# Changing a minibinder for NtaB, side chain by side chain

One asparagine on the FMN reductase (NADH) NtaB, from unclassified Beijerinckiaceae, hydrogen-bonds to both the first helix and the C-terminal tail of a 66-residue minibinder. The surface around it, a mix of strands, loops and helices, is the target site. All structures and binding outcomes here are computed, and none comes from an experiment.

Target sequence: MTSPIAAAPFDPQAFKAVMRKIAGTVTVIATASATGLHGMTATAMCSVSAEPPMVLIVVNRSARTHLHIDTKKAFTVSILGEDQLDVANLFAGKDDHPFAQVAHRLLADGCPVIEGAAAHVHCMVESQLDAGTHTIFVGRVLDADASAALPLLYQDARYGRLAGD

Starting binder: SVDAEKIKNQYKANGVPEEVLEKVMDEYRAAGGKWTEEKLYSKFYDAALDYLEENGLPPDEFGFIF

Co-folded model of the target and the binder:
């Protein structure tokens, strides 16, 4: 009796290379807690349903903001405008108080929306599912708005914008 | 608190090197094990970002934000 030959481990760099081919809209996912406002730069947002209006976000459980979304069960997604690269870098960095440096407004439940964004949605968490290192939060949209600003993009570890012409 | 090892293991699962994480754990223990859960997340996150910068790796390498 022979044991089967073990398959080679999947190469995590191959997976990352594939993921870097996907272009995404840069967002700030934000929420609030008793200690203040929390936010993180992210691209993992997807539409789910129009009626009722639902989106999902996919959030690394190690991200500082995850704890607060999971506690409050509410969040905003501010889709950054193409001129908001500095905001994207701020919420991807080490600053403990990024909302002290960025114009924002608070919604009724205390969740912040980034001023100047191309669009936002405000959600309550309707359901969630843990998947590997991440949580998928399915949000029921309570409020949404869009402006004329064009979105900031991210692809292949670079920020970008839609071609104008 | 007692969940510091669990939090460390989340970062390990994201691909952060063990030696980077153990430096944070040493700092935590030197502080008497008295950090809040929020501070533990912040300390591990900052250490992970420092590692990326030091090694010229992109911000999406550990899957925190992209």
């Amino acid at each position: 009796m022979t044991s089967p030959i073990a398959a080679a481990p999947f190469d995590p760099q191959a997976f990352k290379a594939v993921m870097r081919k996907i272009a995404g809209t840069v967002t700030v996912i934000a929420t609030a807690s008793a200690t203040g406002l929390h936010g993180m730069t992210a691209t993992a947002m997807c539409s789910v349903s129009a009626e009722p209006p639902m989106v999902l976000i996919v959030v690394n459980r190690s991200a500082r903001t995850h704890l607060h979304i999971d506690t409050k069960k509410a969040f905003t997604v501010s889709i950054l405008g193409e001129d908001q690269l500095d905001v994207a870098n701020l919420f991807a960095g080490k600053d403990d108080h990024p909302f002290a440096q960025v114009a924002h407004r608070l919604l009724a439940d205390g969740c912040p929306v980034i001023e100047g964004a191309a669009a936002h949605v405000h959600c309550m968490v309707e359901s969630q599912l843990d998947a590997g290192t991440h949580t998928i939060f399915v949000g029921r949209v309570l409020d949404a708005d869009a402006s004329a600003a064009l979105p900031l993009l991210y692809q292949d570890a670079r920020y970008g914008r839609l071609a104008g012409d | 608190s007692v969940d510091a090892e669990k939090i460390k293991n989340q970062y390990k699962a994201n691909g952060v090197p063990e030696e980077v994480l153990e430096k944070v754990m040493d700092e935590y223990r030197a502080a008497g094990g008295k950090w809040t859960e929020e501070k533990l997340y912040s300390k591990f996150y900052d250490a992970a970002l420092d590692y990326l910068e030091e090694n010229g790796l992109p911000p999406d390498e550990f899957g925190f934000i992209f």

That asparagine is the target's Asn60. The binder's third helix also meets the site, lying along target Arg64, His68 and Lys94. Each design is compared with its parent, the best sequence up to that point.

## p.Leu49Ala

Binder Leu49, in helix 3, rests against target Gly93 and Lys94. With alanine, predicted binding is essentially unchanged, and the parent stays. Ala49 still touches Lys94, while binder Tyr45 gains a hydrogen bond to the Gly93 backbone, which may offset the lost packing.

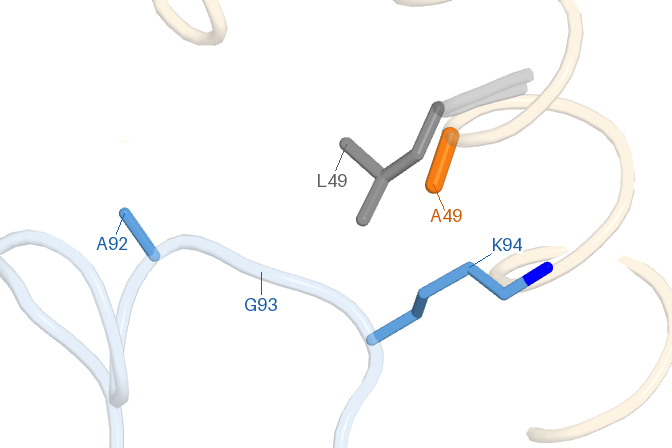
The p.Leu49Ala change, with the old side chain gray, the new one orange, and target Ala92, Gly93 and Lys94 blue. Throughout, dashed lines are the polar contacts of just the one model drawn; some don't hold up in repeat predictions, and the text doesn't count them.

## p.Glu38Lys

In the same helix, binder Glu38 lies against target His68. Reversing its charge is predicted to destabilize the complex severely. No reliable binding mode emerges, though repulsion from target Arg64 could contribute.

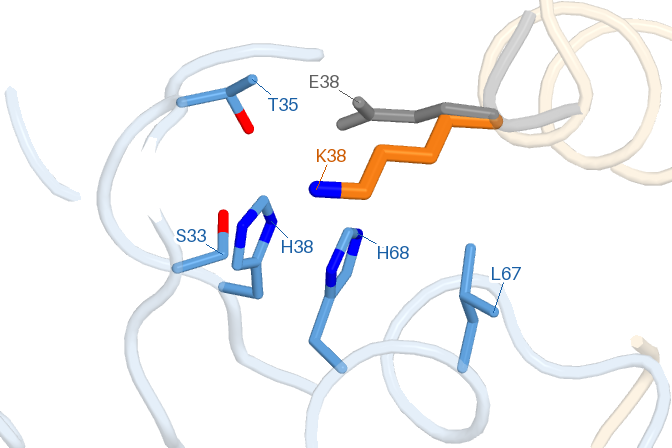
The p.Glu38Lys variant overlaid on the parent's pose, near target Thr35, Leu67 and His68.

## p.Asp46Asn and p.Phe62Tyr

Binder Asp46, in helix 3, forms a salt bridge with target Arg64, touches Lys94 and sits near the like-charged Asp96. In the tail, the Phe62 backbone hydrogen-bonds to target Asn60. Together the changes are expected to hurt. The binder's placement becomes uncertain, and neither change can be blamed alone.

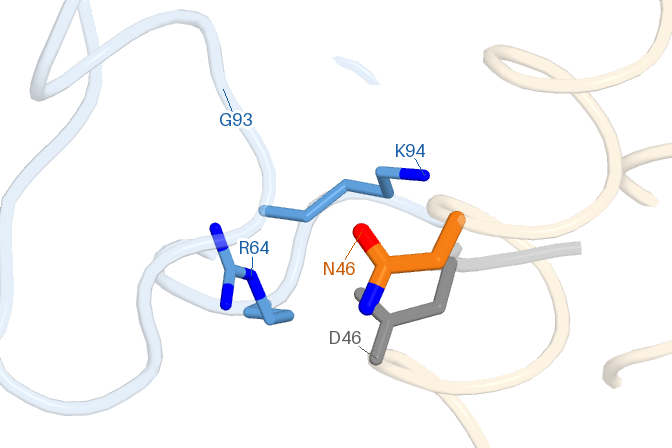
The p.Asp46Asn change beside target Arg64, Gly93 and Lys94.

## p.Glu38Gln

Glutamine keeps the shape of binder Glu38, next to target His68, but removes the charge. Predicted binding is sharply reduced. There is no dependable model of the contacts, but the similarity in size suggests that the carboxylate matters in this parent.

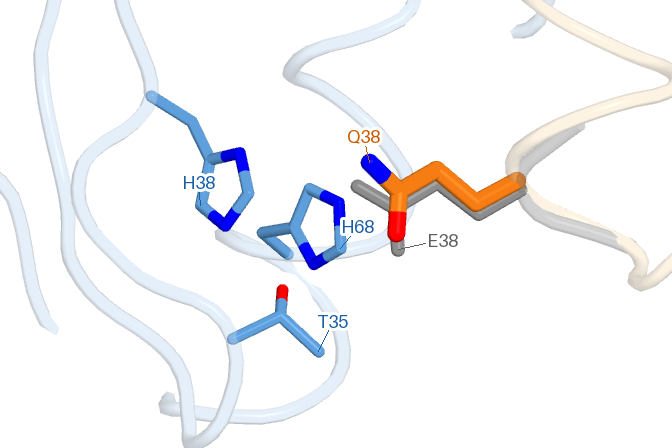
The p.Glu38Gln variant on the parent's pose, with target Thr35, His38 and His68.

## p.Pro58Ala and p.Glu61Val

In the binder's tail, Pro58 touches target Ala157, while Glu61 forms salt bridges with target Lys16 and Arg20 and a backbone hydrogen bond to Lys16. Replacing both is predicted to be highly damaging, and the binding mode is unresolved. Lost charge pairing or a floppier tail could be responsible.

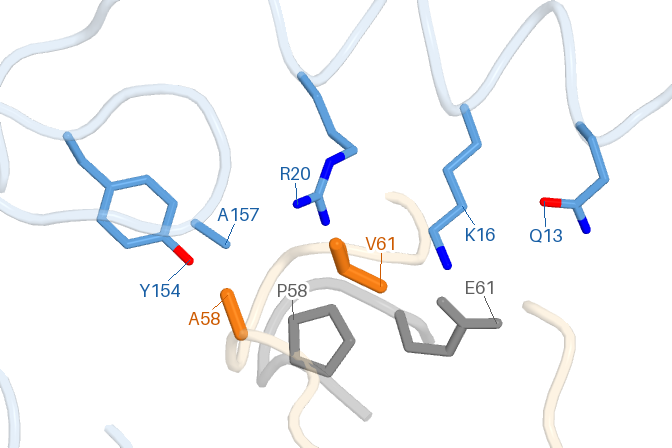
The p.Pro58Ala and p.Glu61Val changes, with target Lys16, Arg20, Tyr154 and Ala157.

## p.Glu61Gln and p.Gly63Tyr

This design neutralizes binder Glu61, the partner of target Lys16 and Arg20, and adds a ring at Gly63, whose backbone hydrogen-bonds to target Asn60 and His134. The pair is expected to hurt badly. Without a trustworthy pose, lost salt bridges and crowding at the former glycine both remain plausible causes.

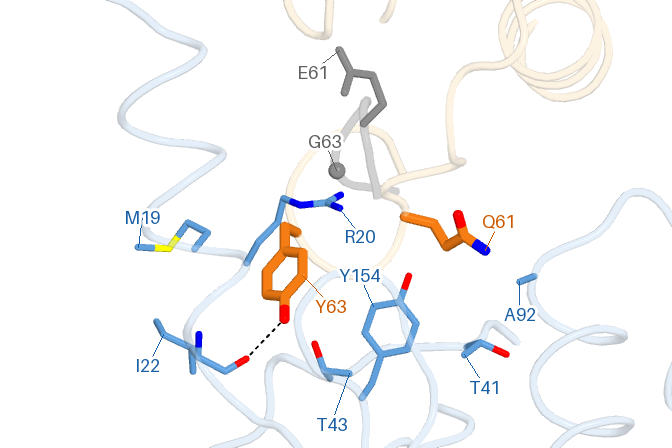
The p.Glu61Gln and p.Gly63Tyr changes among target Arg20, Thr41, Thr43 and Tyr154.

## p.Glu38Arg

A long, positive arginine replaces binder Glu38 beside target His68. It is predicted to destabilize the complex greatly, leaving the binder with no clear position. As with lysine and glutamine, the likely problem is losing the acid without gaining a useful contact.

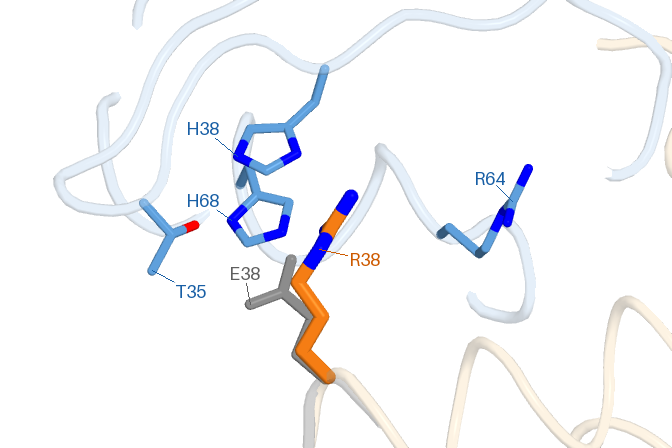
The p.Glu38Arg variant superposed on the parent's pose, near target Thr35, Arg64 and His68.

## p.Phe64Asn

The binder's tail residue Phe64 only grazes target Met40, Asn60 and Ser62. With asparagine, predicted binding is reduced and the pose is uncertain. Such faint contacts do not explain the loss. The starting sequence remains the parent.

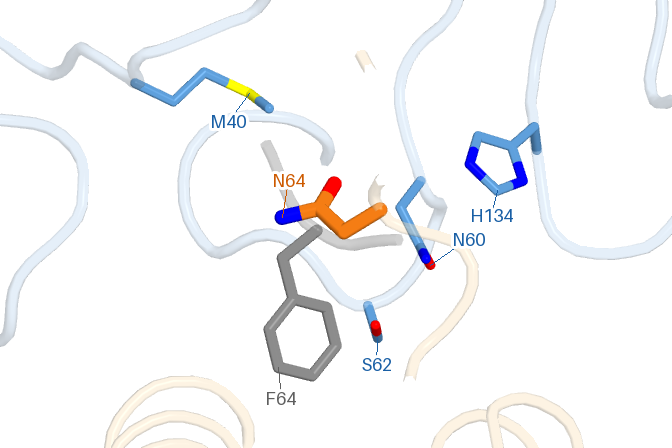
The p.Phe64Asn change near target Met40, Asn60, Ser62 and His134.

## p.Tyr11His

Binder Tyr11, in helix 1, leans on target Ser62 and hydrogen-bonds to its backbone. Histidine is predicted to stabilize the complex, and this design becomes the parent.

His11 keeps the packing without the hydrogen bond. Binder Gln10, Glu38 and Tyr41 gain contacts with target Ser62, Arg64 and Ala63, respectively. Meanwhile target Arg64 loses its packing with Tyr45 and its salt bridge with Asp46, and binder Asp60 loses a hydrogen bond to target Tyr154. The smaller ring may let the helices settle better around the Ser62 loop.

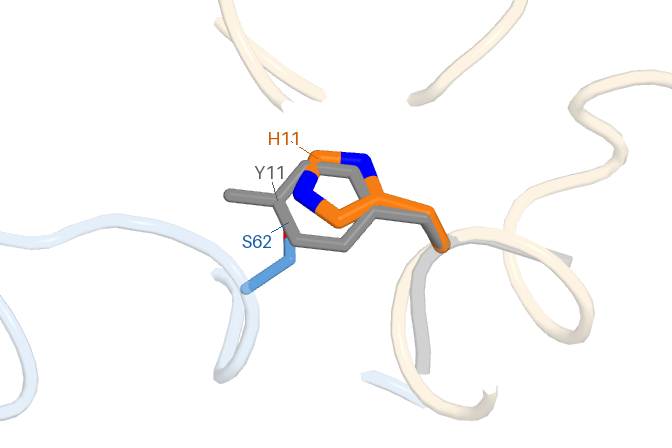
The p.Tyr11His change next to target Ser62.

## p.Glu61Ala and p.Ile65Phe

Binder Glu61 pairs with target Lys16 and Arg20. Farther along the tail, Ile65 touches target Thr41 and bonds backbone to backbone with Thr43. Changing both leaves predicted binding much reduced, with no credible pose. The missing charge, the bulkier ring or both may be at fault.

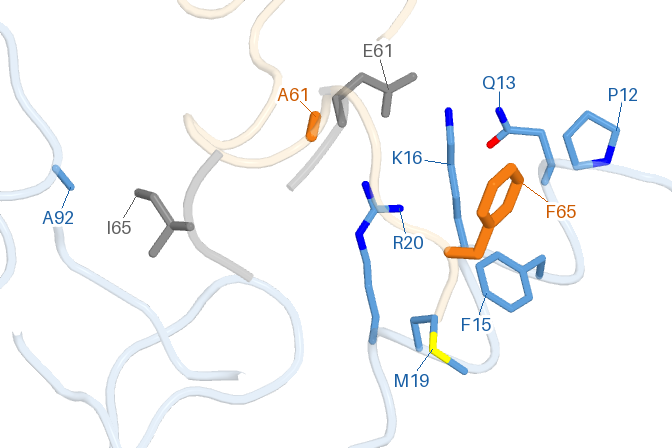
The p.Glu61Ala and p.Ile65Phe variant on the parent's pose, with target Phe15, Lys16, Met19 and Arg20.

## p.Glu38Tyr

In the current parent, binder Glu38 forms a salt bridge with target Arg64 and a hydrogen bond with His68. Tyrosine is predicted to be very damaging. Its contacts cannot be assigned, but in this background the ring apparently fails to make up for those polar interactions.

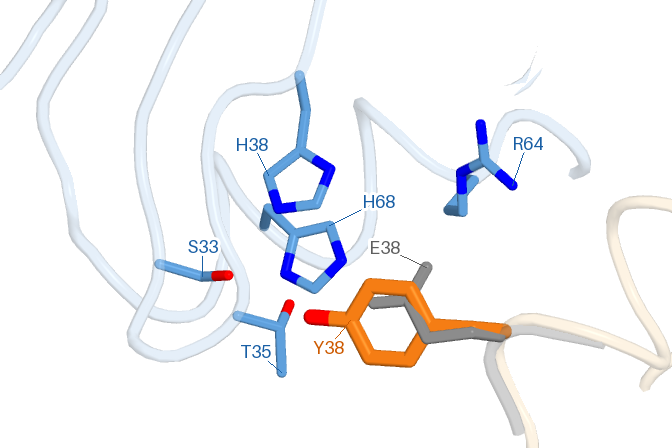
The p.Glu38Tyr variant overlaid on the parent's pose, beside target Thr35, Arg64 and His68.

## p.Phe66Asn

The binder's last residue, Phe66, sits against target Thr41 and Tyr154. Asparagine is expected to help, and it is carried forward with His11.

Asn66 merely brushes target Met19, Thr43, Ala44 and His134. Elsewhere, binder Glu38 trades packing on target Arg64 for packing on His68 and a hydrogen bond to Thr35. A small polar residue may fit more easily at the chain's end, though the local contacts offer no clear explanation.

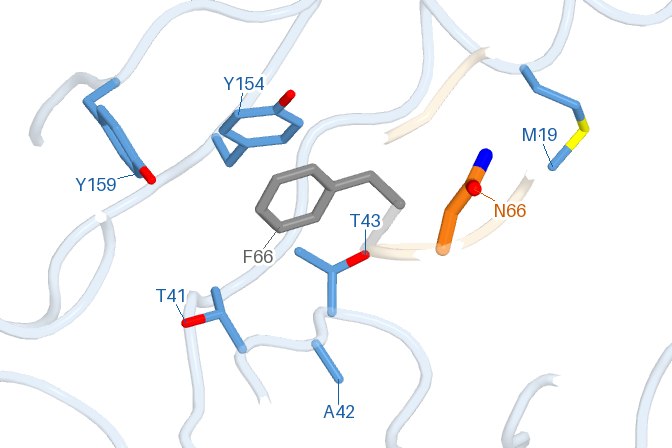
The p.Phe66Asn change among target Met19, Thr41, Thr43 and Tyr154.

## p.Asn14Arg and p.Glu37Thr

Binder Asn14, in helix 1, hydrogen-bonds to target Asn60 and Ser62, and Glu37, in helix 3, touches target Leu67. The two changes are predicted to destabilize the complex strongly. Both new side chains hardly reach those partners, binder Glu38 moves back to target Arg64, and Glu61 loses its backbone bond to target Lys16. The lost Asn14 bonds are a plausible cause, but the changes are not separated.

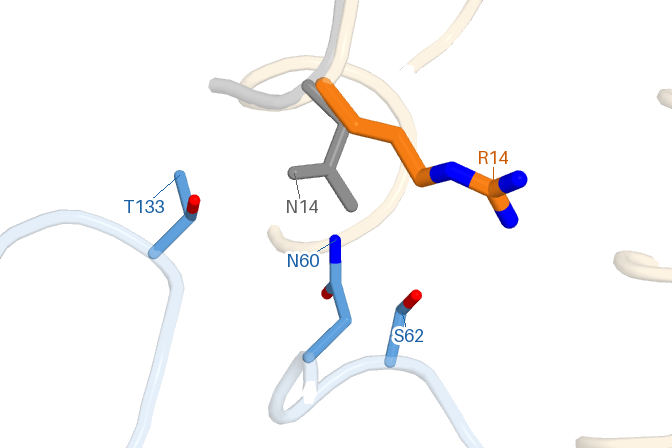
The p.Asn14Arg change with target Asn60, Ser62 and Thr133.

## p.Asp60Pro

In this parent, tail residue Asp60 again hydrogen-bonds to target Tyr154 and lies against it. Proline is expected to hurt considerably. The binder shifts, leaving Pro60 just skimming target Asn60. Binder Pro58 leaves target Ala157, and Glu61 gives up its bonds to target Lys16 for a contact with Met40. Proline's rigid backbone probably redirects the tail.

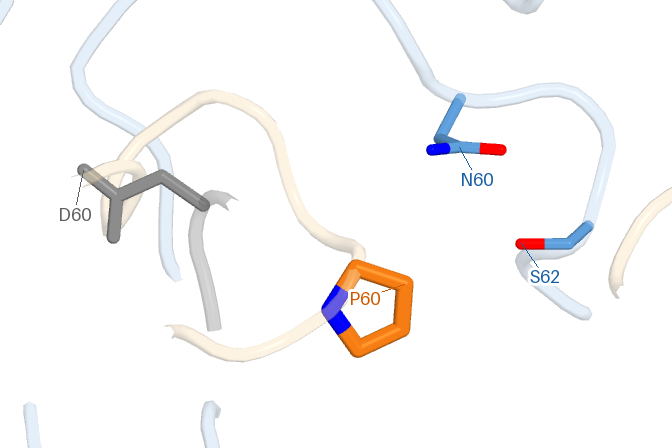
The p.Asp60Pro change near target Asn60 and Ser62, with the parent laid onto the new pose.

## p.Asn14Tyr

Here binder Asn14, with its hydrogen bonds to target Asn60 and Ser62, changes alone. Predicted binding is greatly reduced, and no convincing pose remains. The results with both tyrosine and arginine are consistent with a spot that suits a short polar side chain.

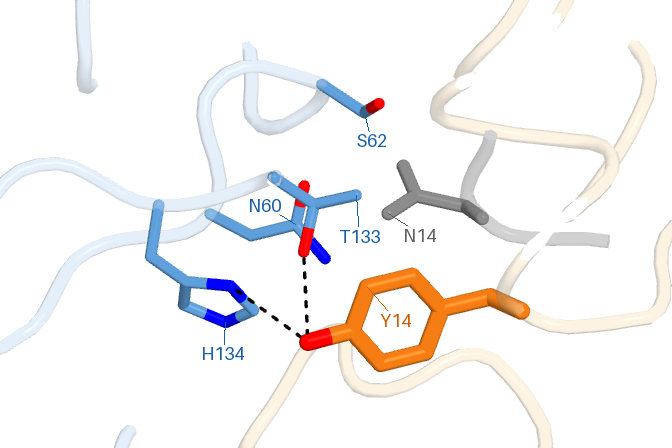
The p.Asn14Tyr change beside target Asn60, Ser62, Thr133 and His134.

## p.His11Thr

Binder His11 rests its ring on target Ser62. Threonine is predicted to be severely damaging, and the binder cannot be placed with confidence. A short, branched side chain may miss the surface that histidine and tyrosine both reach, and it is also a poor helix former.

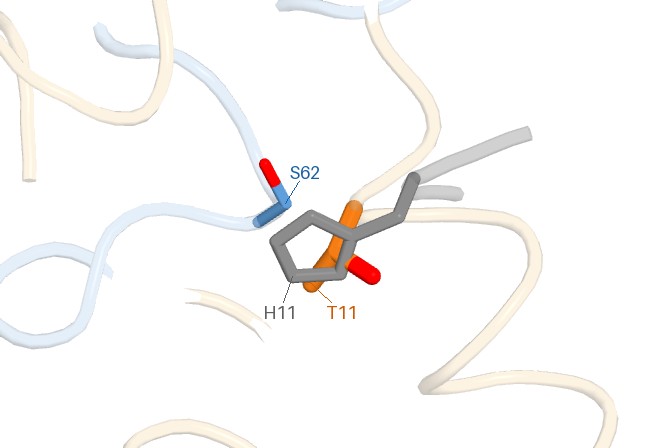
The p.His11Thr variant on the parent's pose, next to target Ser62.

## p.Glu61Arg

Binder Glu61 holds target Lys16 through a salt bridge and a backbone hydrogen bond. The charge reversal is expected to hurt. Arg61 finds no lasting partner, and the binder's Gly63 backbone loses its bond to target His134. Repulsion from the lysine likely loosens the tail.

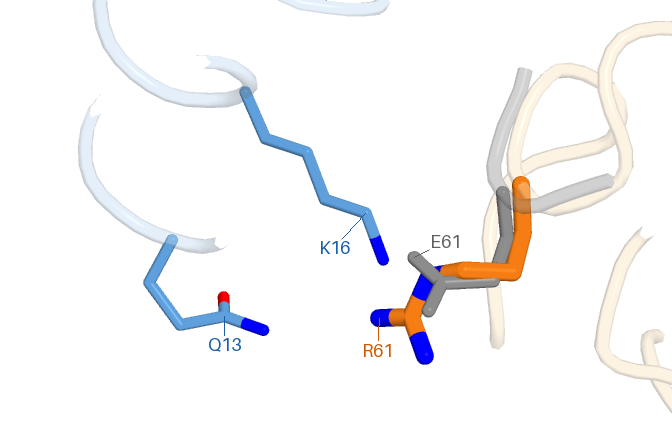
The p.Glu61Arg change with target Gln13 and Lys16.

## p.Glu38Tyr and p.Asp60Glu

Binder Glu38 now hydrogen-bonds to target Thr35 and touches His68, while Asp60 bonds to and rests on target Tyr154. The combination is predicted to be advantageous, and both changes join the parent.

Tyr38 lies against target Arg64 and Asp96, hydrogen-bonding to both the side chain and backbone of Asp96. Glu60 preserves the Tyr154 contacts. Binder Glu37 gains a hydrogen bond to target His68, and Tyr45 exchanges a bond to the target's Gly93 backbone for packing on Ala92.

The earlier p.Glu38Tyr design had Phe66 and Asp60, so tyrosine's value seems to depend on the rest of the binder. Because p.Asp60Glu is not tested alone, the credit belongs to the pair.

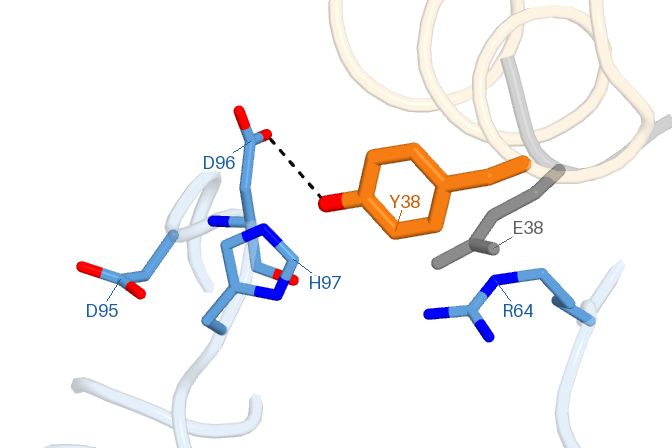
The p.Glu38Tyr change near target Arg64, Asp95, Asp96 and His97, with the parent laid onto the new pose.

## p.Glu37Leu

Binder Glu37 touches target Leu67 and hydrogen-bonds to His68. Leucine is predicted to destabilize the complex markedly and is not kept. The new contacts are uncertain, but leucine's side chain cannot hydrogen-bond, which may matter more than any hydrophobic match with Leu67.

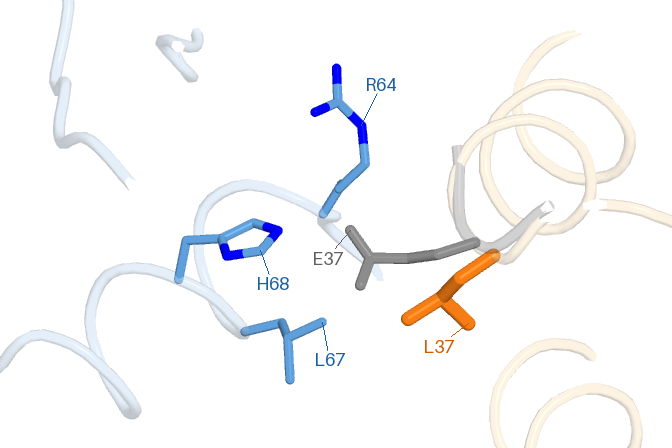
The p.Glu37Leu variant on the parent's pose, with target Arg64, Leu67 and His68.

## The resulting binder

The best design overall carries p.Tyr11His, p.Glu38Tyr, p.Asp60Glu and p.Phe66Asn. Its predicted binding is greatly improved over the start, and its interface is modelled with confidence.

Final sequence: SVDAEKIKNQHKANGVPEEVLEKVMDEYRAAGGKWTEYKLYSKFYDAALDYLEENGLPPEEFGFIN

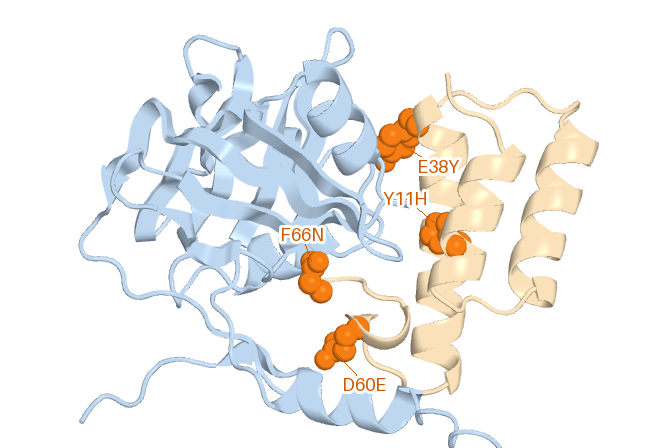
The whole final complex, with the target pale blue, the binder pale orange and the side chains that differ from the start as orange spheres.

## What NtaB wants from a binder

In helix 1, the predictions favor a compact ring and a short amide: His11 against target Ser62, and Asn14 bonded to target Asn60 and Ser62.

In helix 3, they favor Glu37 beside target Leu67 and His68, with binder Tyr41 covering the stretch around target Arg64 and Asp50 pairing with target Lys94. Binder position 49 tolerates alanine. Position 38 depends on context: glutamate is preferred in the earlier parents, while tyrosine reaching target Asp96 is favored only alongside Glu60 and Asn66.

In the tail, they favor an acid at position 60 for target Tyr154 and glutamate at 61 for target Lys16. The backbones of Phe62, Gly63 and Ile65 supply hydrogen bonds to target Asn60, His134 and Thr43. Phenylalanine is preferred over asparagine at 64, but the reverse holds at 66, where the final asparagine touches target Ala44 and bonds to the Val58 backbone.

The predictions argue against threonine at binder position 11, bulk at 14, leucine at 37, glutamine or a positive charge at 38, proline at 60, and giving up the negative charge at 61.